A nanobody against a putative DUF2513 protein

A valine at the end of a helix marked this site, offering a binder both a greasy side chain and a backbone open to hydrogen bonding. It belonged to the target, a putative DUF2513 protein from Rhodobacterales, and the binder was a 112-residue nanobody. All structures and binding outcomes here were predicted in silico, and none was measured.

Target sequence: MAEMAMWGIDMRRDDELIRKYMFEMEDAPEWVVWFMPDEGDEEGEAKYYHLRLLADEGFLQETGPNGCNFRITNAGHDFIGMMRDEGLWKQMKIRASTVVPRYGLRLLFEVGNAIVRNRLAELGVPLD

Starting nanobody: EVQLVESGGGLVQAGGSLRLSCVASGIIIRLNIMAWYRQPPGNERDWVATIVGRYTYYADSVKGRFTVSRDNAKNTLYLQMNSLEPEDTATYYCWDDKHKIWGQGTLVTVSS

Modelled complex:
Amino acid sequence: MAEMAMWGIDMRRDDELIRKYMFEMEDAPEWVVWFMPDEGDEEGEAKYYHLRLLADEGFLQETGPNGCNFRITNAGHDFIGMMRDEGLWKQMKIRASTVVPRYGLRLLFEVGNAIVRNRLAELGVPLD
Amino acid sequence: EVQLVESGGGLVQAGGSLRLSCVASGIIIRLNIMAWYRQPPGNERDWVATIVGRYTYYADSVKGRFTVSRDNAKNTLYLQMNSLEPEDTATYYCWDDKHKIWGQGTLVTVSS
Repeated sequence: MAEMAMWGIDMRRDDELIRKYMFEMEDAPEWVVWFMPDEGDEEGEAKYYHLRLLADEGFLQETGPNGCNFRITNAGHDFIGMMRDEGLWKQMKIRASTVVPRYGLRLLFEVGNAIVRNRLAELGVPLD
Repeated sequence: EVQLVESGGGLVQAGGSLRLSCVASGIIIRLNIMAWYRQPPGNERDWVATIVGRYTYYADSVKGRFTVSRDNAKNTLYLQMNSLEPEDTATYYCWDDKHKIWGQGTLVTVSS
């Protein structure tokens, strides 16, 4: 397999893989998960790429002297909660793509926050 | 009634600036996903800018020249347009994503 550096320009984020890998992180028995893909393992390299994107935006924290140790941050747990609600997850993707055609992870999360805040406001919960 | 009313459009020479306003009534926009779109003459409506919370996002064609903001006290969304080009000529529309409503639009004409 070509290394992530060889494909970095064209590597694409996949929202369903983001969702899958965050669920795997939450379901893991360890709260700090070591992950390094084997050479030539395309699926493992894709997973590592997505874990790094999540860390870049603060949903995971990557630690250790050589990296590759991941834990879920508070924002990451909030994001997972949104992802496990199937209806909310679909709405987040629809709204994000409508209001920013090539959206990133930060926008996706912030759209989720906006939907939740608006639902709370409709129920009469003070948000200020 | 829920309404969005755009204003501030007009004729401006290339290199000039305009500030568009979108005044919301019947709703509070502070927490909403809000966006600006534009429709050039004879063309489809194109995305311009979006504001979600404190975050702003821009189409590549306007990045660095346009700024979206909102004034919660006035319940108003703004689009500051600098360094205008003839290609920016369009009717500009305000969008409230929560209520799925458009304003009526304000025409911007940029002459060379």

Numbering runs sequentially along each chain and follows no antibody scheme. In the starting model that valine, Val99, took backbone hydrogen bonds from the binder's Trp47 and Thr50, while Ile33 covered its side chain. CDR1 reached toward the target's Arg117, CDR2 lay along the helix bearing Glu110, and CDR3 met Arg95. This design was the first lead, and each mutant was made from, and compared with, the current lead.

With threonine 56 to isoleucine, in CDR2, computed binding went down. The threonine had made no lasting contact with the target, yet the mutant could not be placed reliably, so the contacts offered no explanation.

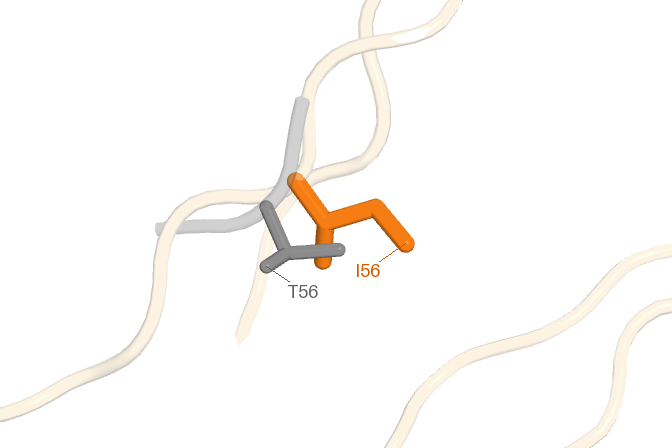
Threonine 56 to isoleucine, with no target residue near enough to draw; close-ups show old side chains in gray, new ones in orange and target residues in blue. Throughout, dashed lines are the polar contacts of just the one model drawn; some don't hold up in repeat predictions, and the text doesn't count them.

Threonine 50 to methionine, also in CDR2, underperformed in silico and gave no dependable binding mode. Thr50 had hydrogen-bonded to the target's Val99 backbone and rested against Val99 and Val100. Methionine is longer and lacks a hydroxyl, so it probably suited this close polar contact poorly.

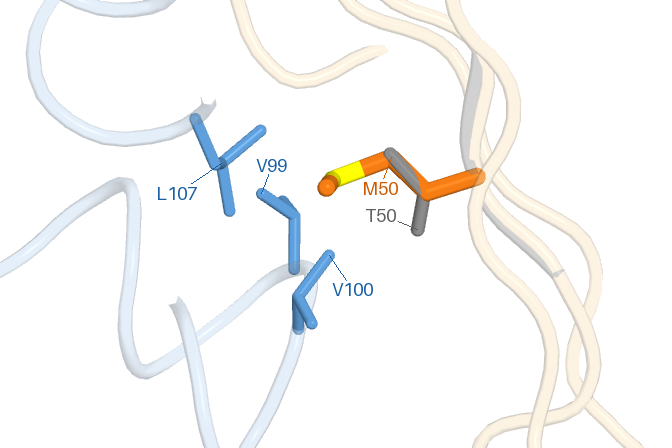
Threonine 50 to methionine, overlaid on the earlier pose, with target Val99, Val100 and Leu107.

The next mutant combined leucine 31 to tyrosine, glycine 53 to asparagine and lysine 98 to aspartate, one in each CDR, and the modelled interface improved. Tyr31 kept the leucine's contacts with the target's Arg117 and Leu127 and extended to Asn118 and Ala121. Asn53 hydrogen-bonded to the side chain and backbone of target Glu110, where glycine had offered nothing steady. Asp98 exchanged the lysine's salt bridge to target Glu122 for one to Arg95. Elsewhere, the binder's Val52 gained Val111 and its Arg30 lost a salt bridge to Asp128. Broader packing and an acid beside Arg95 were both plausible benefits, and all three mutations entered the current lead.

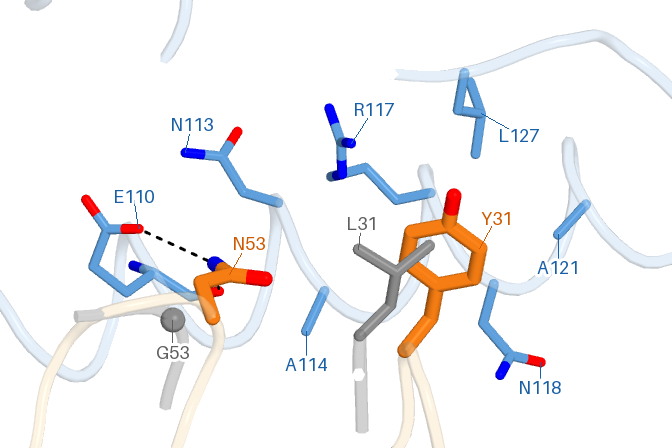
Leucine 31 to tyrosine and glycine 53 to asparagine, with target Glu110, Arg117, Asn118, Ala121 and Leu127.

Tyrosine 31 to aspartate, asparagine 53 to serine and tyrosine 55 to leucine together sent computed binding sharply down, leaving no trustworthy pose. The mutant gave up the ring over the target's Arg117 and Leu127, the amide bonded to Glu110, and the ring against Arg106 and Glu110. Aspartate seemed a poor cover for the partly nonpolar patch at Leu127, though its effect was not isolated.

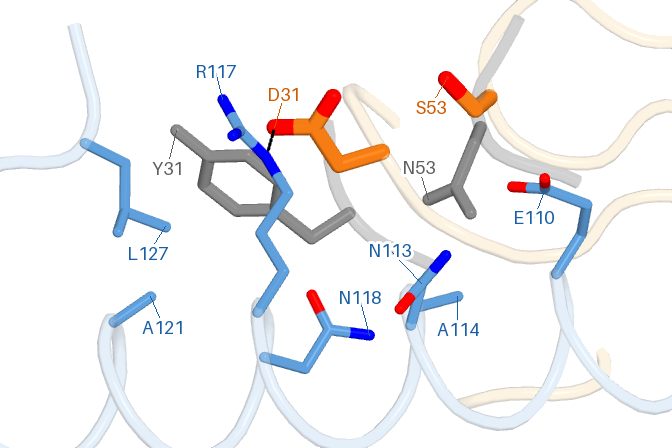
Tyrosine 31 to aspartate and asparagine 53 to serine, with target Glu110, Arg117, Ala121 and Leu127.

After asparagine 32 to histidine, in CDR1, the modelled interface deteriorated. Both side chains only grazed the target's Asn118, so the ring added no evident contact, and the reason for the decline was unclear.

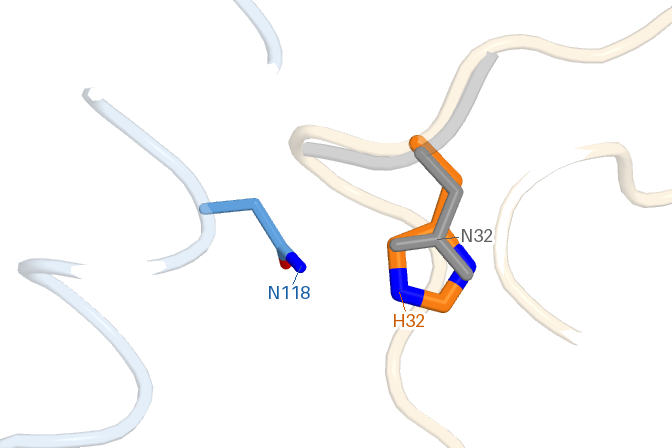
Asparagine 32 to histidine, with target Asn118.

A mutant carrying tyrosine 31 to asparagine, asparagine 32 to threonine and aspartate 97 to glycine underperformed by a wide margin in silico. Its placement was uncertain. Position 32 had contributed little contact, but the binder also lost its Tyr31 ring and the Asp97 side chain, which had paired with the target's Arg95 and leaned on Val99. Those losses were the likelier causes.

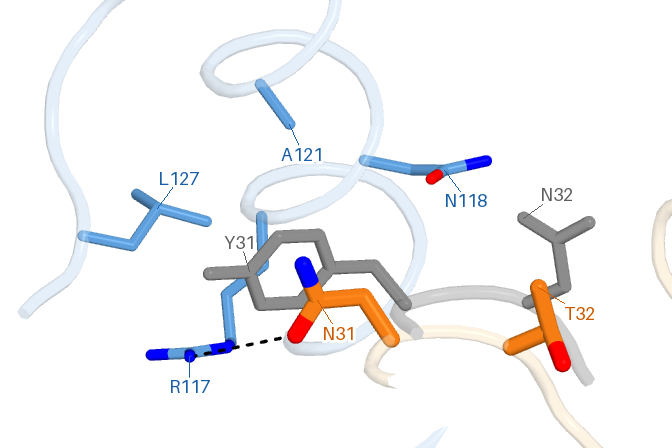
Tyrosine 31 to asparagine and asparagine 32 to threonine, with target Arg117, Asn118, Ala121 and Leu127.

Asparagine 32 to histidine was tried again, alongside arginine 54 to asparagine and tyrosine 55 to leucine, and computed binding went up. This time His32 hydrogen-bonded to the target's Asn118. Leu55 lay against target Arg106 and Glu110 as the tyrosine had, and position 54 stayed out of steady contact. Since histidine alone had lowered predicted binding, the gain appeared to depend on its CDR2 companions. This triple mutant became the current lead.

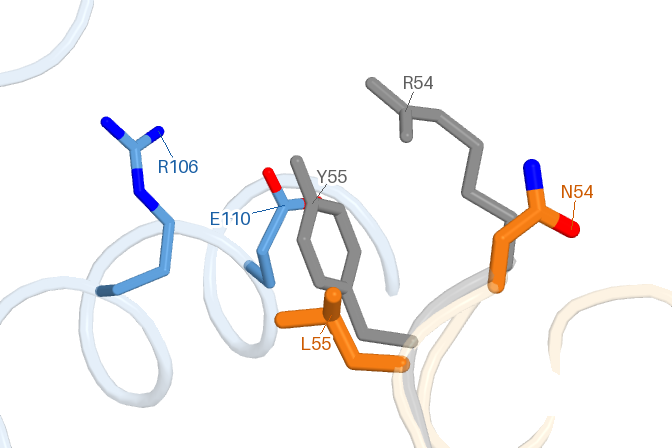
Tyrosine 55 to leucine and arginine 54 to asparagine, with target Arg106 and Glu110.

With leucine 55 to isoleucine, aspartate 97 to lysine and aspartate 98 to tyrosine, the modelled interface deteriorated severely and no convincing complex emerged. Both CDR3 aspartates had formed salt bridges with the target's Arg95. Removing them and bringing in a positive charge probably mattered more than the altered branching at position 55.

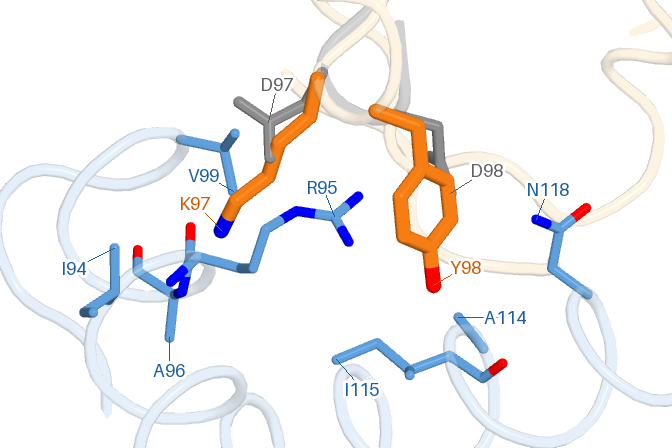
Aspartate 98 to tyrosine and aspartate 97 to lysine, overlaid on the earlier pose, with target Arg95, Val99 and Asn118.

Threonine 50 to tryptophan, valine 52 to phenylalanine and leucine 55 to methionine, all in CDR2, brought a large drop in computed binding, with no reliable pose. Thr50 had sat against the target's Val99 and Val100, and Val52 against Leu107, Glu110 and Val111. Aromatic rings may have crowded these spaces, and the Thr50 hydroxyl was again missing.

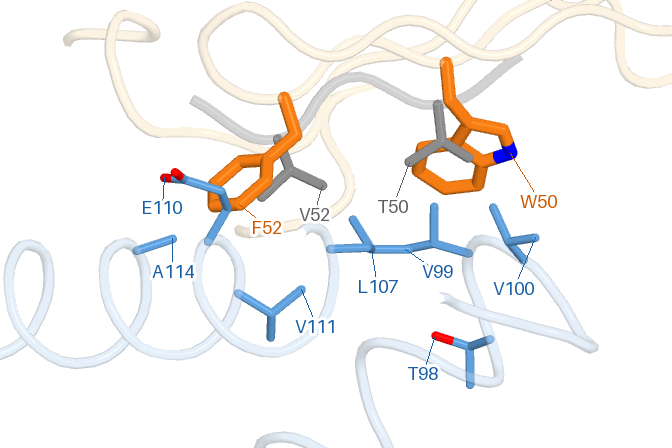
Valine 52 to phenylalanine and threonine 50 to tryptophan, with target Val99, Val100, Leu107, Glu110 and Val111.

Tyrosine 31 to leucine, histidine 32 to asparagine and asparagine 54 to arginine restored three starting residues, and the mutant greatly underperformed in silico. Asn32 kept the hydrogen bond to the target's Asn118 and touched Ala114, the binder's Asp98 also bonded to Asn118, and position 54 remained unengaged. Leu31, however, held none of the tyrosine's contacts, which suggested that the added polar contact could not make up for the lost packing.

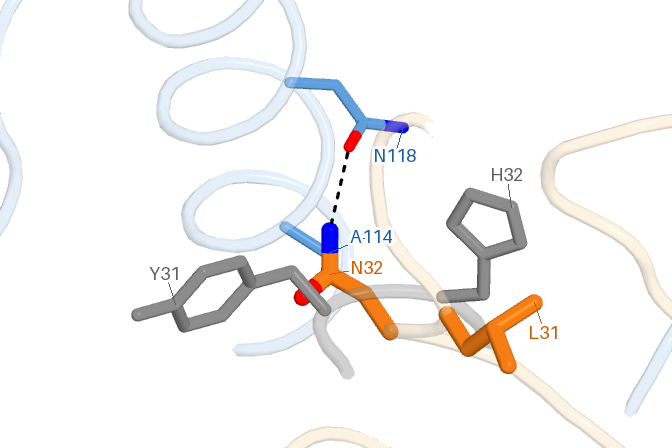
Tyrosine 31 to leucine and histidine 32 to asparagine, with the old binder overlaid on the new pose beside target Ala114 and Asn118.

Tyrosine 57 to glutamate, in CDR2, outperformed the current lead in silico. The tyrosine had touched the target's Val100 and Leu107, whereas glutamate kept only Val100. The binder's Leu55 picked up Leu107, and its Asp98 gained a hydrogen bond to Asn118. Glu57 formed no salt bridge, so removing the ring may simply have let the binder settle better. The mutation was carried forward.

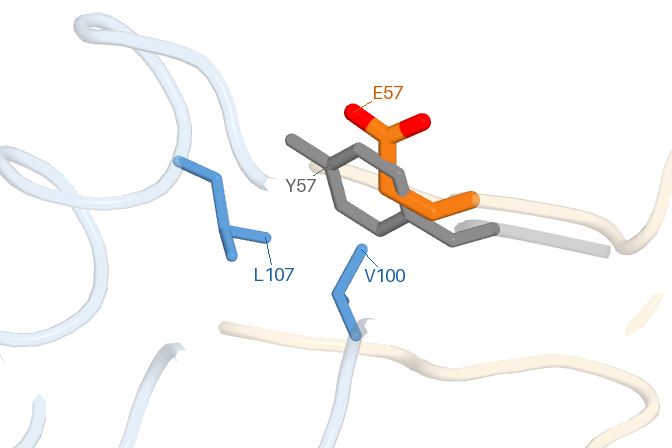
Tyrosine 57 to glutamate, with target Val100 and Leu107.

Asparagine 53 to glycine left computed binding essentially unchanged. The hydrogen bonds to the target's Glu110 disappeared and glycine supplied nothing in their place, so they were apparently dispensable here, perhaps because water served about as well. The current lead kept Asn53.

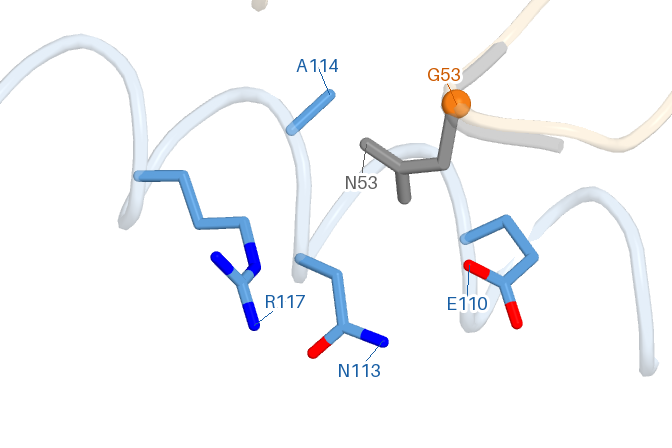
Asparagine 53 to glycine, with target Glu110, Asn113, Ala114 and Arg117.

For tyrosine 31 to arginine, isoleucine 33 to phenylalanine and aspartate 97 to tyrosine, the modelled interface deteriorated greatly, and the binder could not be positioned with confidence. Arg31 would have faced a like charge in the target's Arg117. Phenylalanine may have overfilled the isoleucine's place among target Arg95, Val99, Val111 and Ala114, and Tyr97 could not form a salt bridge to Arg95.

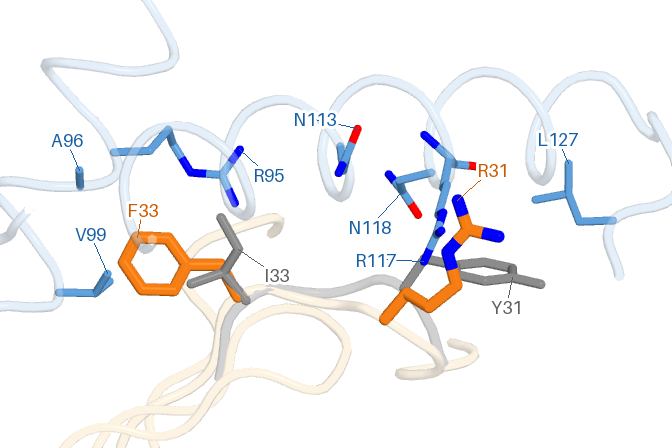
Isoleucine 33 to phenylalanine and tyrosine 31 to arginine, overlaid on the earlier pose, with target Arg95, Val99, Arg117 and Leu127.

Tyrosine 31 to tryptophan, valine 52 to tyrosine and leucine 55 to isoleucine drove computed binding far down, without a credible pose. Val52 had fitted against the target's Glu110 and Val111, and Leu55 against Arg106, Leu107 and Glu110. Larger rings at 31 and 52 might have pushed the binder off that helix, though no single mutation could be blamed.

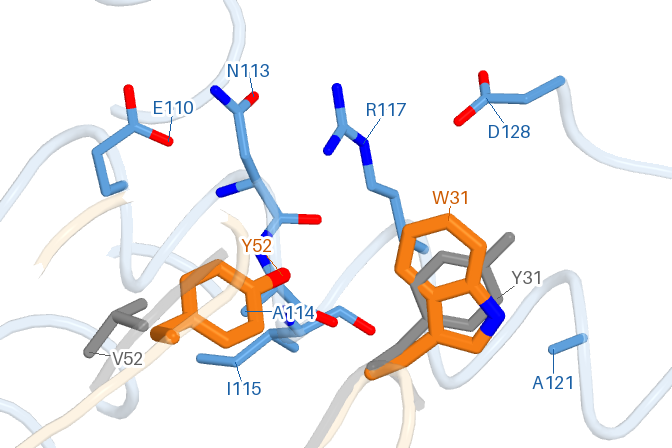
Tyrosine 31 to tryptophan and valine 52 to tyrosine, overlaid on the earlier pose, with target Glu110, Ala114, Arg117 and Ala121.

Isoleucine 33 to leucine, in CDR1, underperformed in silico. Leucine kept the target's Arg95, Val99 and Val111 but missed Ala114. The binder's Asp97 also stopped nestling against Arg95, and its Asp98 lost the bond to Asn118. Since these side chains are isomers, shape seemed to count here as well as hydrophobicity.

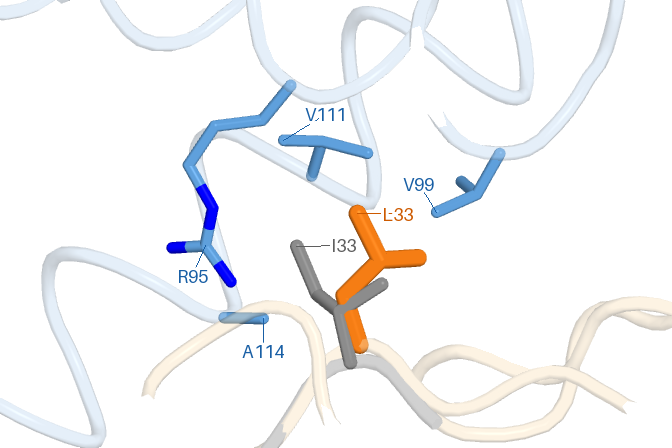
Isoleucine 33 to leucine, with target Arg95, Val99, Val111 and Ala114.

Across CDR1, tyrosine 31 to phenylalanine, histidine 32 to glutamine and isoleucine 33 to glycine made the modelled interface deteriorate markedly. Phe31 retained only the target's Arg117, Gln32 traded the Asn118 hydrogen bond for contact with Ala114, and Gly33 merely brushed Val99. The binder's Asp97 gained a bond to target Thr98 but no longer lay against Arg95, and framework Tyr37 lost its bond to the Thr98 backbone. Emptying position 33 probably loosened the centre of the interface.

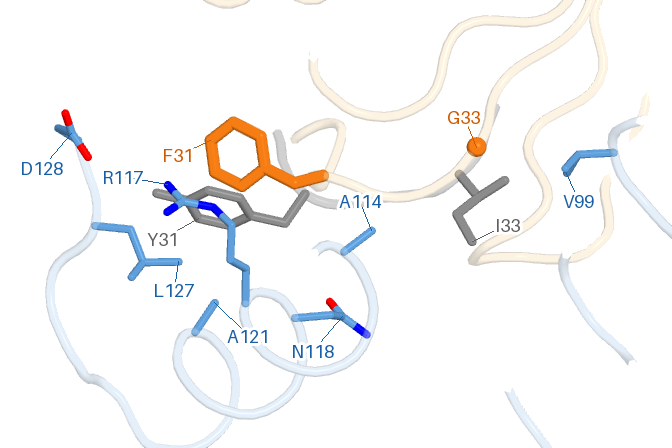
Tyrosine 31 to phenylalanine and isoleucine 33 to glycine, with target Val99, Ala114, Arg117 and Leu127.

Computed binding fell steeply with leucine 55 to asparagine, aspartate 97 to serine and aspartate 98 to glycine, and the pose was left in doubt. Neither replacement in CDR3 could balance the charge of the target's Arg95, and a polar amide was probably a poorer neighbour than leucine for its Leu107.

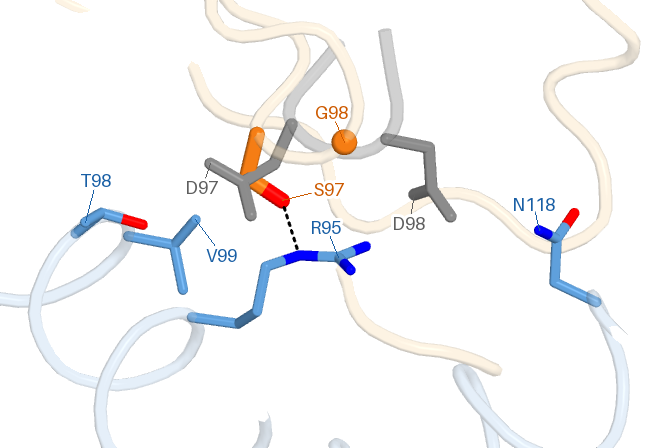
Aspartate 97 to serine and aspartate 98 to glycine, with target Arg95, Thr98, Val99 and Asn118.

Valine 52 to isoleucine, asparagine 53 to aspartate and aspartate 97 to asparagine together underperformed heavily in silico, yielding no secure placement. Each was a modest change, but they added bulk near the target's Val111, put an acid beside its Glu110 and neutralised a partner of its Arg95. Since glycine had been tolerated at 53, any harm there more likely came from repulsion than from lost hydrogen bonds.

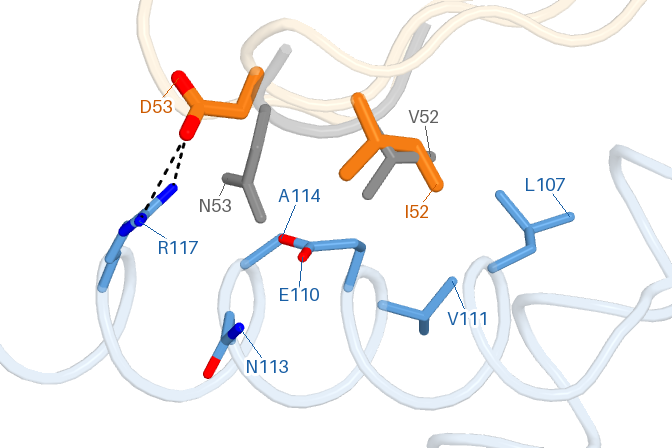
Valine 52 to isoleucine and asparagine 53 to aspartate, with target Leu107, Glu110, Val111 and Ala114.

The best design overall was the one that gained Glu57, and it also carried Tyr31, His32, Asn53, Asn54, Leu55 and Asp98. Its interface was modelled with confidence, and its predicted binding was far better than that of the starting nanobody.

Final nanobody: EVQLVESGGGLVQAGGSLRLSCVASGIIIRYHIMAWYRQPPGNERDWVATIVNNLTEYADSVKGRFTVSRDNAKNTLYLQMNSLEPEDTATYYCWDDDHKIWGQGTLVTVSS

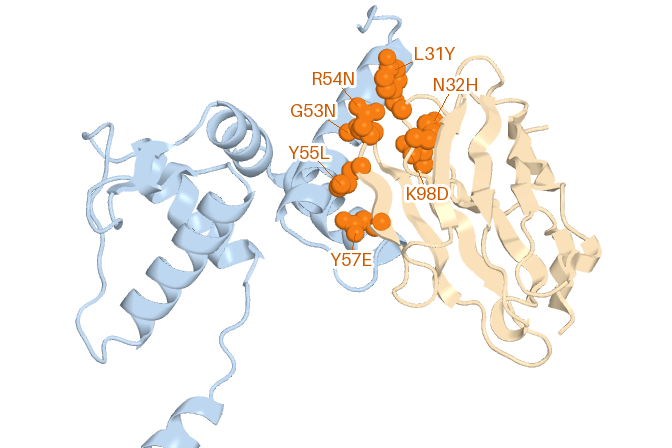
The final complex, with the target pale blue, the binder pale orange and the side chains that differ from the start as orange spheres.

The predictions favored a close fit around the target's Val99. On the binder, that meant isoleucine at 33 to span Val99, Val111 and Ala114, and a small hydroxyl-bearing threonine at 50, with framework Tyr37 and Trp47 also bonding to the target's backbone. They favored tyrosine at 31 over the target's Arg117 to Leu127 patch, aspartates at 97 and 98 facing Arg95, compact valine at 52 and leucine at 55, although these preferences came from combined mutations. Glutamate was preferred to tyrosine at 57, histidine at 32 appeared in a gain only with other changes, and asparagine at 53 was optional. The predictions argued against added bulk at 50 and 52, reshaping or emptying 33, isoleucine at 56, removing the CDR3 acids, and placing like charges beside the target's Arg95, Glu110 or Arg117.